Fitting a minibinder to the strand edge of a BrnT toxin

The site on this BrnT family toxin from Synechococcus sp. poses a mixed chemical problem. An exposed strand edge offers backbone hydrogen bonds, and beside it aromatic and aliphatic side chains lie among acidic ones. A binder has to cover the nonpolar surface while leaving the carboxylates with water or a suitable partner.

Target sequence: MSPAQFEWDESKAQSNLLKHGLSFEDAIAAFFQEDVIDVCDNRYSEQRWRRFLYRNGELICIVWTWRSETVRIISVRRANQRERRKFGQSRD

Starting binder, 73 residues: EINLDEEKKKKIIKNLAKAFGEEIVAEKNGVYFVRTKTKDGIMYVAIKIKFKGNIVRIKADFYTEEEFKKLQQ

Modelled complex:
């Protein structure tokens, strides 16, 4: 297996933690989880991706982009209500 | 002032270890190993951290138990 490389801006990680209560460290570990849904986001000049997955019982969204062969973590947050309806698991 | 980067590294490593598993099982030459569960069974994540300005760069490399044992030789 090829090694995976990640990067992030320290100030962004700090502001994300204050704003959302989620660490970029947890986002990296979660990146290797199964049962994920990846959505390409073409609304920006630089292509971004949203990865939806369950972590600690919550549906979260990791926003990232490619920097060469490296995953640049942009943000990690809880899925909003529309996203939970679209990507969330059935309760029953 | 070099201690700021080392304090950051230690905190990031501690948080990553917790996120992958529960604890660091080995450290060798600036590489930290964390035991984790994957779909293919128990594996070991080798973690290297580098800083370049305000950017944190993290390399994660997965090893089987056999490979990990060979690295400890």

All structures here are models, so every effect on binding is a prediction and not a measurement.

The binder's fourth strand pairs with the target's edge, with Val56, Ile58 and Ala60 making backbone hydrogen bonds to target Trp8, Phe6 and Ala4. Its first helix lays Ile12, Asn15, Leu16, Ala19 and Phe20 mainly against the target helix that runs from Glu25 to Phe32. Substituted residues are always the binder's, and the partners they contact are the target's. Each design is built on and compared with the reference, the best design so far, initially the starting binder.

The first design combines Ile12 to Arg, Asn15 to Asp and Ala60 to His, and predicted affinity falls. Arg12 forms salt bridges with Glu10 and Glu25 but gives up Trp8, while Asp15 puts a negative charge beside Glu25. His60 reaches Phe6, yet binder Phe20 loses Phe32. Charge repulsion and lost aromatic contacts plausibly outweigh the gains.

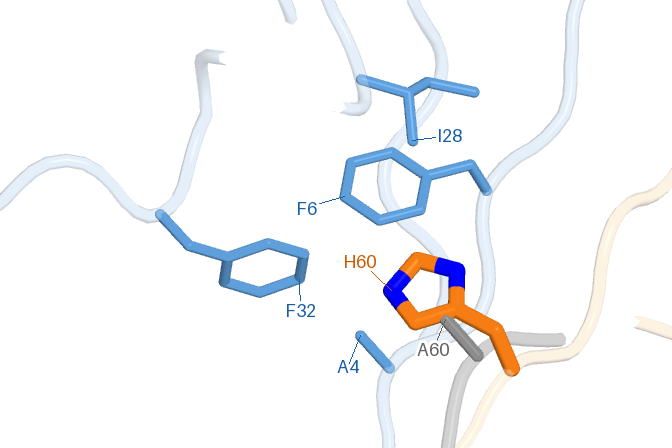
Ala60 to His near target Ala4, Phe6, Ile28 and Phe32, with the old side chain gray, the new one orange and target residues blue. Throughout, dashed lines are the polar contacts of just the one model drawn; the discussion ignores those that don't recur across predictions.

With Leu16 to Phe, Ala19 to Lys and Ile55 to Phe, predicted binding is greatly reduced. Phe16 keeps Ile28 but leaves Glu25, and Phe55 exchanges Glu7 for Arg72. Lys19 moves from Asp26 to Ala29 and loses its backbone hydrogen bond to target Arg55, suggesting that the helix sits less well.

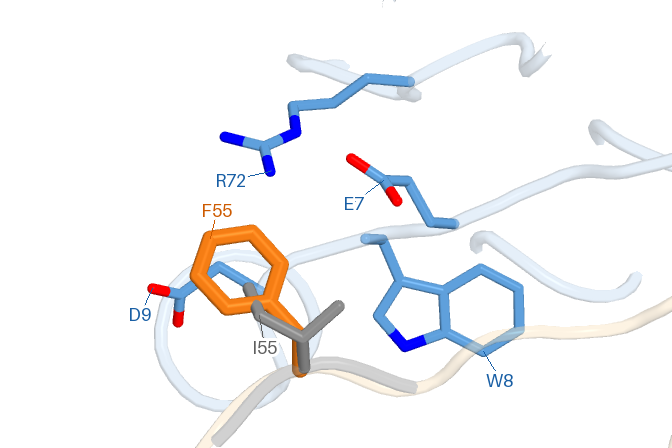
Ile55 to Phe beside target Glu7, Trp8, Asp9 and Arg72.

Leu16 to Asp, Ala19 to Ser and Phe20 to Leu together are predicted to be strongly deleterious. Asp16 brings a carboxylate against nonpolar Ile28, where shedding its water should be costly. Ser19 only grazes Ala29 and Arg55, and Leu20 scarcely reaches Phe32, so much of the helix's contact is gone.

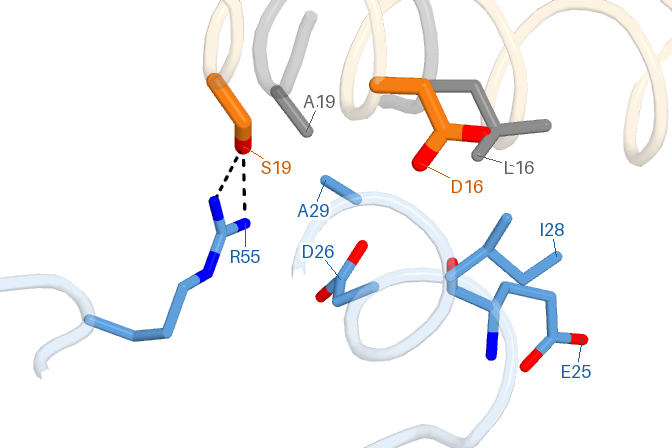
Leu16 to Asp and Ala19 to Ser near target Glu25, Asp26, Ile28, Ala29 and Arg55, with the old binder laid onto the new pose.

Predicted affinity falls steeply with Ile12 to Gln, Ala19 to Arg and Phe62 to Tyr. Gln12 trades its packing against Trp8 and Glu25 for a hydrogen bond to Glu10. Arg19 pairs with Asp26 but also approaches the positive charge of target Arg55. Tyr62 contacts Met1 instead of Phe32, which binder Phe20 also releases, probably leaving that ring poorly covered.

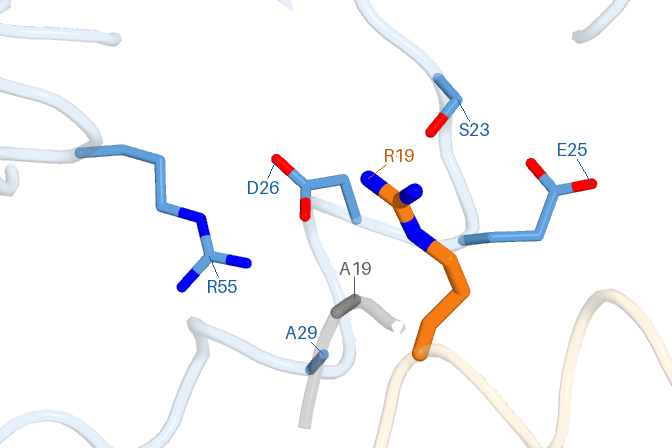
Ala19 to Arg among target Ser23, Glu25, Asp26, Ala29 and Arg55.

The combination of Leu16 to Phe, Ala19 to Asn and Ile58 to Val is predicted to be harmful. Val58 preserves the strand pairing and still touches Trp8 and Ile28. The visible losses are in the helix, where Phe16 leaves Glu25 and Asn19 abandons Asp26 and the backbone bond to Arg55 for Ala29.

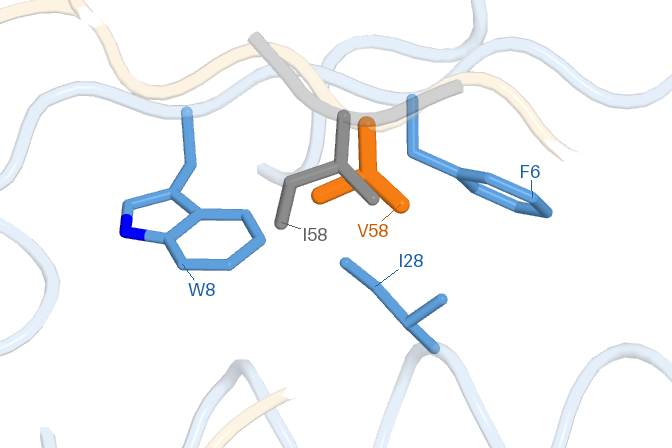
Ile58 to Val against target Phe6, Trp8 and Ile28.

Next come Lys8 to Arg, Asn15 to Tyr and Phe20 to Pro, and predicted binding is sharply reduced. Arg8 gains a salt bridge with Glu10 and Tyr15 extends to Asp26, but Pro20 has no lasting contact where phenylalanine covered Ala29 and Phe32. Proline may also distort the helix, since neighboring Ala19 loses its bond to Arg55.

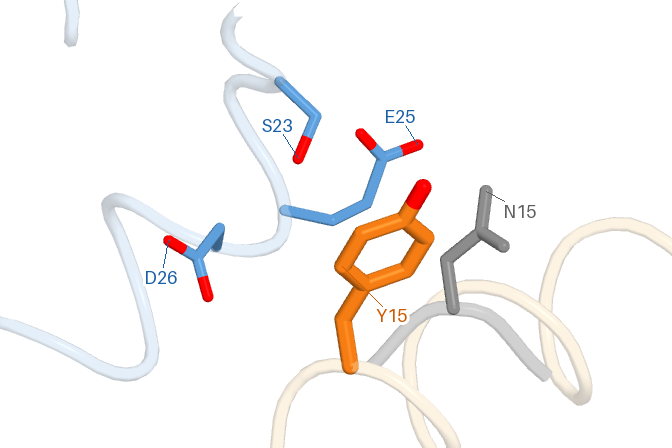
Asn15 to Tyr beside target Ser23, Glu25 and Asp26.

With Arg57 to Lys, Ala60 to Ile and Asp61 to Ser, predicted affinity rises. Lys57 maintains the salt bridge to Glu7, and Ser61 merely brushes Pro3. Ile60 keeps the backbone bond to Ala4 and adds contact with Phe6 and Phe32. A branched, strand-favoring side chain filling space between those rings is the likeliest explanation, though it is not tested alone. This design becomes the reference, carrying all three substitutions forward.

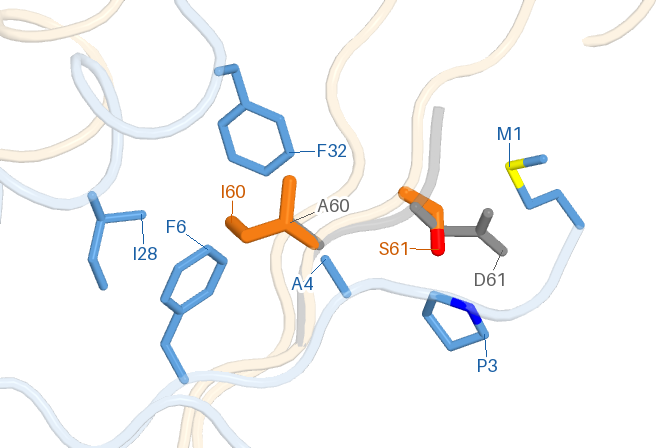
Ala60 to Ile and Asp61 to Ser near target Pro3, Ala4, Phe6, Ile28 and Phe32.

Ile12 to Leu, Leu16 to Ile and Phe20 to Lys are predicted to be very harmful as a set. Leu12 loses Trp8, Ile16 slips off Glu25 and Ile28, and Lys20 finds no stable partner. The first two substitutions only swap isomers, so shape may matter, although removing the ring at position 20 could itself unsettle the helix.

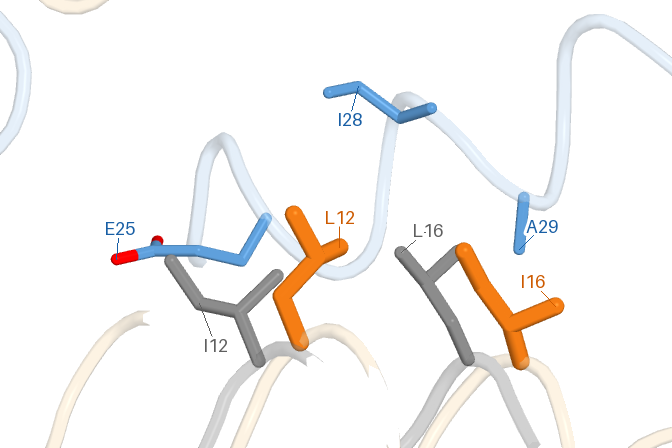
Ile12 to Leu and Leu16 to Ile near target Glu25, Ile28 and Ala29, with the old binder laid onto the new pose.

Predicted binding is essentially unchanged by Lys39 to Arg, Ile58 to Leu and Phe62 to Val. Arg39 adds a salt bridge to Asp35 alongside that to Glu34, Leu58 touches Phe6 and Ile28 as well as Trp8, and Val62 still meets Phe32. Each retains its charged or nonpolar character, which may explain the tolerance. The reference stays as it is.

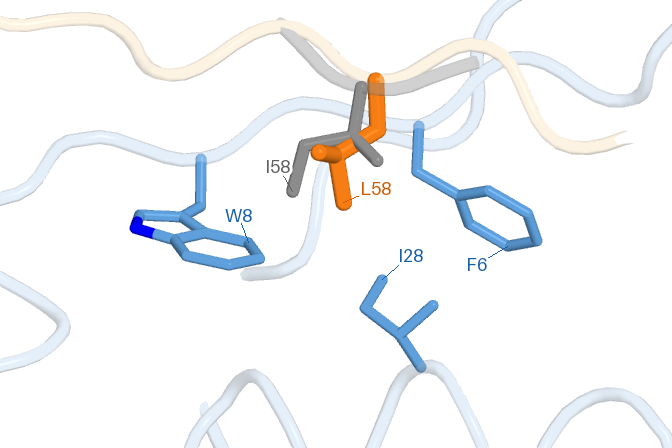
Ile58 to Leu against target Phe6, Trp8 and Ile28.

Combining Lys39 to Val, Lys57 to Pro and Ile58 to Phe makes predicted affinity fall a long way. The salt bridges to Glu34 and Glu7 both disappear. Phe58 keeps its backbone bond and contacts Phe6, Trp8 and Ile28, but proline next door is poorly suited to a strand and may strain the pairing.

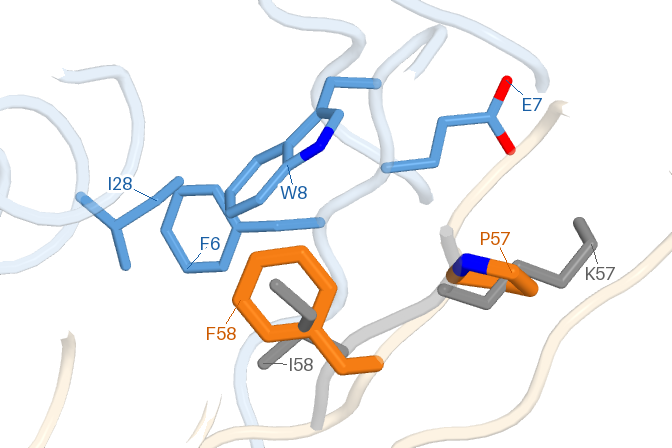
Ile58 to Phe and Lys57 to Pro along target Phe6, Glu7, Trp8 and Ile28.

Lys8 to Arg, Leu16 to Phe and Asn54 to Lys together are predicted to be neutral, and are not kept. Arg8 forms a salt bridge with Glu10, and Phe16 now holds Glu25 and Ile28 while adding Trp8. Lys54 retains the backbone bond to Glu10 but loses the hydrogen bonds to Asp9 and Ser11. Gains and losses may cancel, and phenylalanine evidently can fit at 16.

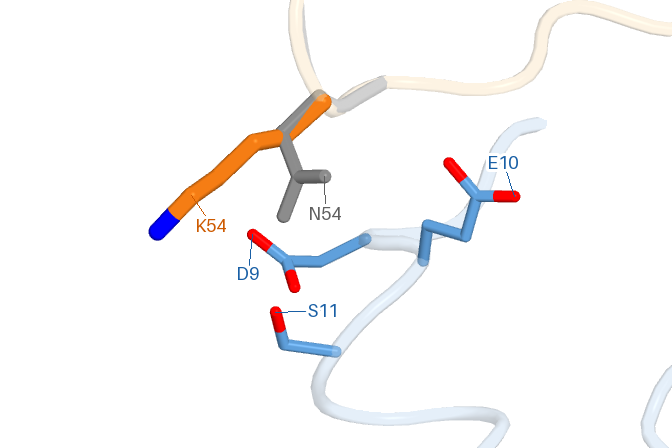
Asn54 to Lys beside target Asp9, Glu10 and Ser11.

After Ile12 to Asn, Ile58 to Ser and Ile60 to Met, predicted binding is much reduced. Met60 keeps Phe6 and Phe32 and adds Ile28. Asn12, however, only skims Trp8, and Ser58 leaves it, hydrogen bonding instead to the backbone of Phe6. Uncovering the indole is the probable cost.

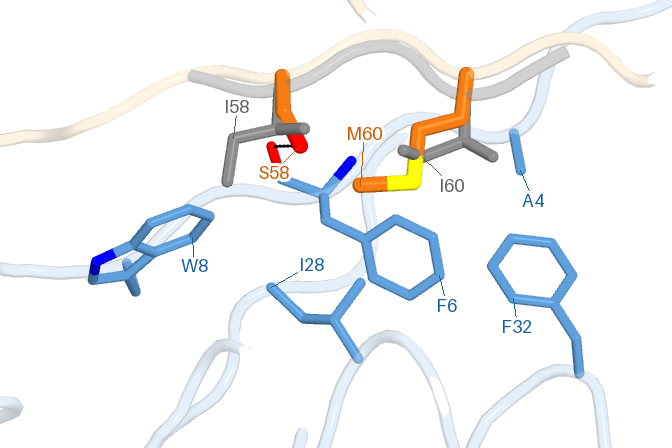
Ile60 to Met and Ile58 to Ser near target Ala4, Phe6, Trp8, Ile28 and Phe32.

A design with Lys8 to Arg, Ile12 to Tyr and Ile60 to Glu is predicted to be highly deleterious. Arg8 and Tyr12 both make polar bonds to Glu10, and Tyr12 retains Trp8. But Glu60 places a charge against Phe6, both it and binder Phe62 lose Phe32, and the binder shifts position. The aromatic patch seems a poor home for a carboxylate.

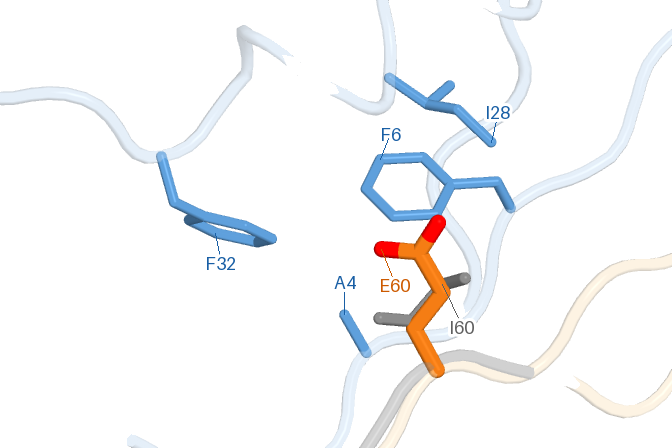
Ile60 to Glu near target Ala4, Phe6, Ile28 and Phe32.

Predicted affinity falls sharply with Asn15 to Arg, Leu16 to Tyr and Asn54 to His. Arg15 replaces a hydrogen bond to Glu25 with a salt bridge, and Tyr16 keeps leucine's partners. His54 drops the bonds to Asp9 and Ser11, and binder Phe20 loses Phe32. Lys54 lost the same bonds in a neutral design, so a disturbed helix may matter more.

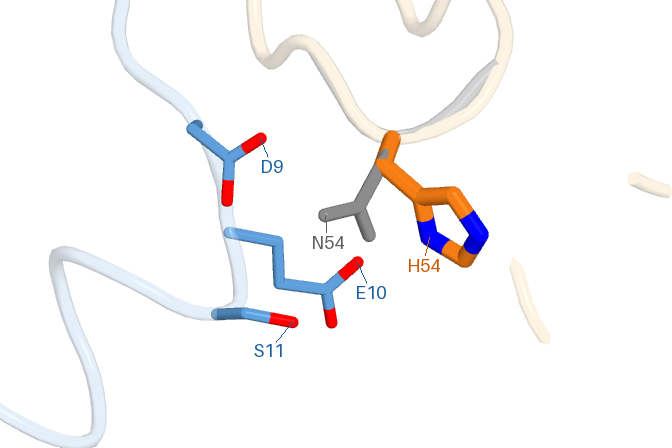
Asn54 to His beside target Asp9, Glu10 and Ser11.

Val56 to Tyr, Ile60 to Trp and Phe62 to Val are jointly predicted to be very harmful. All keep their partners, and Trp60 adds packing against Ala4 and Ile28, while binder Ile12 loses Trp8. The contacts hardly explain so large an effect, though two bulky rings may crowd the interface.

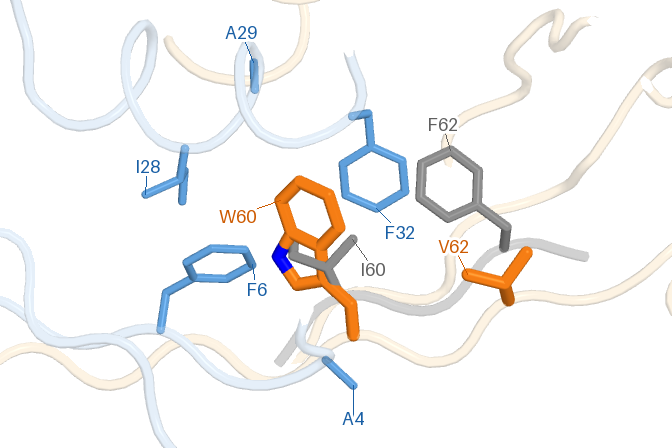
Ile60 to Trp and Phe62 to Val near target Ala4, Phe6, Ile28, Ala29 and Phe32.

With Ile12 to Arg, Phe20 to Val and Phe62 to Leu, predicted binding is reduced. This time Arg12 keeps Trp8 while bridging Glu10 and Glu25, and Leu62 stays against Phe32. The shorter Val20 reaches only Ala29, so thinner coverage of Phe32 is a reasonable suspect.

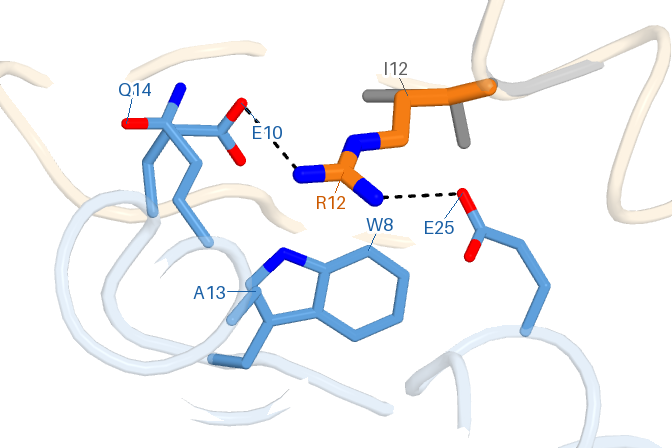
Ile12 to Arg among target Trp8, Glu10, Ala13, Gln14 and Glu25.

Ile12 to Arg, Asn15 to Tyr and Ile55 to Tyr are predicted to be deleterious in combination. Arg12 again bridges the glutamates, here without Trp8, and Tyr15 loses the hydrogen bond to Glu25. Tyr55 gives up Glu7 and hydrogen bonds to Arg72. These new polar bonds, probably exposed to water, apparently do not repay the losses.

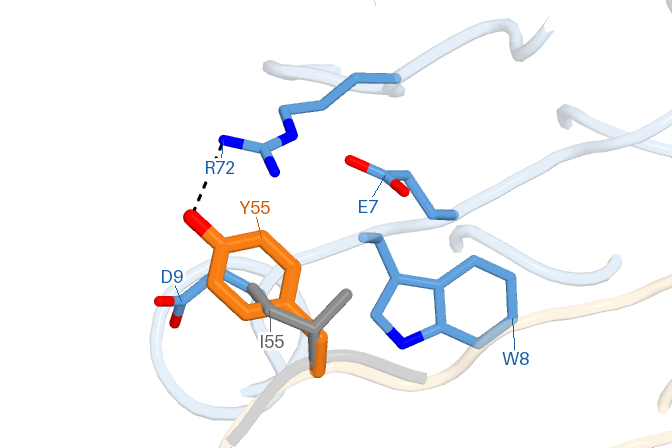
Ile55 to Tyr beside target Glu7, Trp8, Asp9 and Arg72.

Predicted affinity falls with Ala19 to Leu, Val56 to Ile and Ile60 to Phe. Ile56 keeps its contacts, and Leu19 and Phe60 both reach Ile28, but Leu19 loses the bond to Arg55. Binder Ile12, Leu16 and Phe20 lose Trp8, Ile28 and Ala29 respectively, as though the added bulk props the helix away.

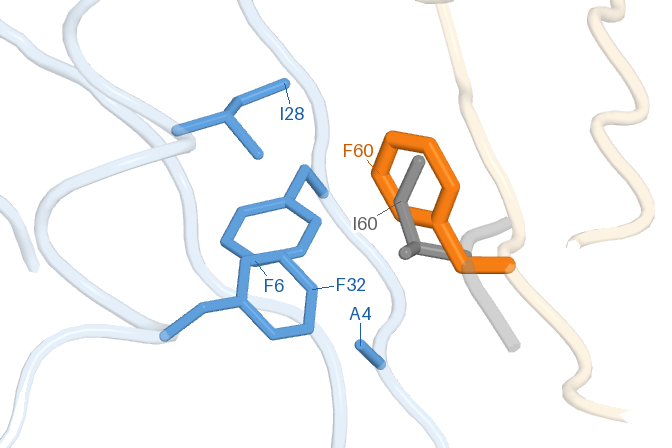
Ile60 to Phe against target Ala4, Phe6, Ile28 and Phe32.

With Glu1 to Asn, Ala19 to Gly and Lys59 to Phe, predicted binding is improved. Position 1 has no persistent contact before or after. Gly19 loses Asp26 but keeps the backbone bond to Arg55. Phe59 covers Pro3 as well as Gln5, and binder Ile58 gains Phe6. A ring against proline and a snugger helix are both plausible contributors. All three substitutions enter the new reference.

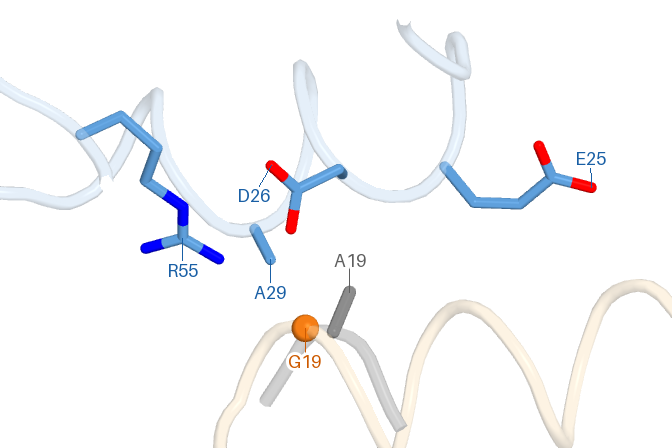
Ala19 to Gly near target Glu25, Asp26, Ala29 and Arg55.

That design is the best of the run, with a confidently modeled interface and higher predicted affinity than the start. It carries Asn1, Gly19, Lys57, Phe59, Ile60 and Ser61.

Final binder: NINLDEEKKKKIIKNLAKGFGEEIVAEKNGVYFVRTKTKDGIMYVAIKIKFKGNIVKIFISFYTEEEFKKLQQ

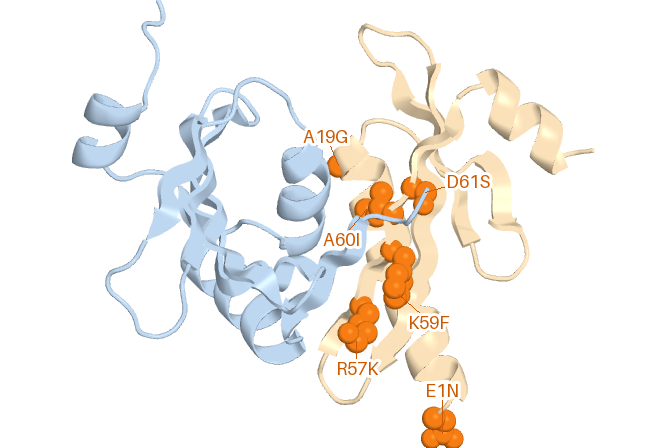
The final complex, with the target pale blue, the binder pale orange and side chains that differ from the start as orange spheres.

The predictions favor a binder that continues the target's sheet and covers the nonpolar surface beside it, though grouped substitutions make each positional preference an inference. On the binder strand, that means Val56 and isoleucine or leucine at 58 against target Trp8, Ile60 between Phe6 and Phe32, and a nonpolar residue at 62. On the other face, the favored design has Ile55 along Glu7 to Asp9, a positive charge at 57 for Glu7 and Phe59 over Pro3.

On the binder helix, the models favor Ile12 against Trp8, leucine or possibly phenylalanine at 16 against Ile28, and Phe20 over Ala29 and Phe32. Position 19 is best kept to glycine or alanine, preserving its backbone bond to target Arg55. Binder Lys8, Asn15 and Asn54 suit the polar rim. The predictions argue against proline in the contacting helix or strand, acids on the nonpolar patch or beside Glu25, aromatic bulk at 60, and salt bridges gained at the expense of covering Trp8 or Phe32.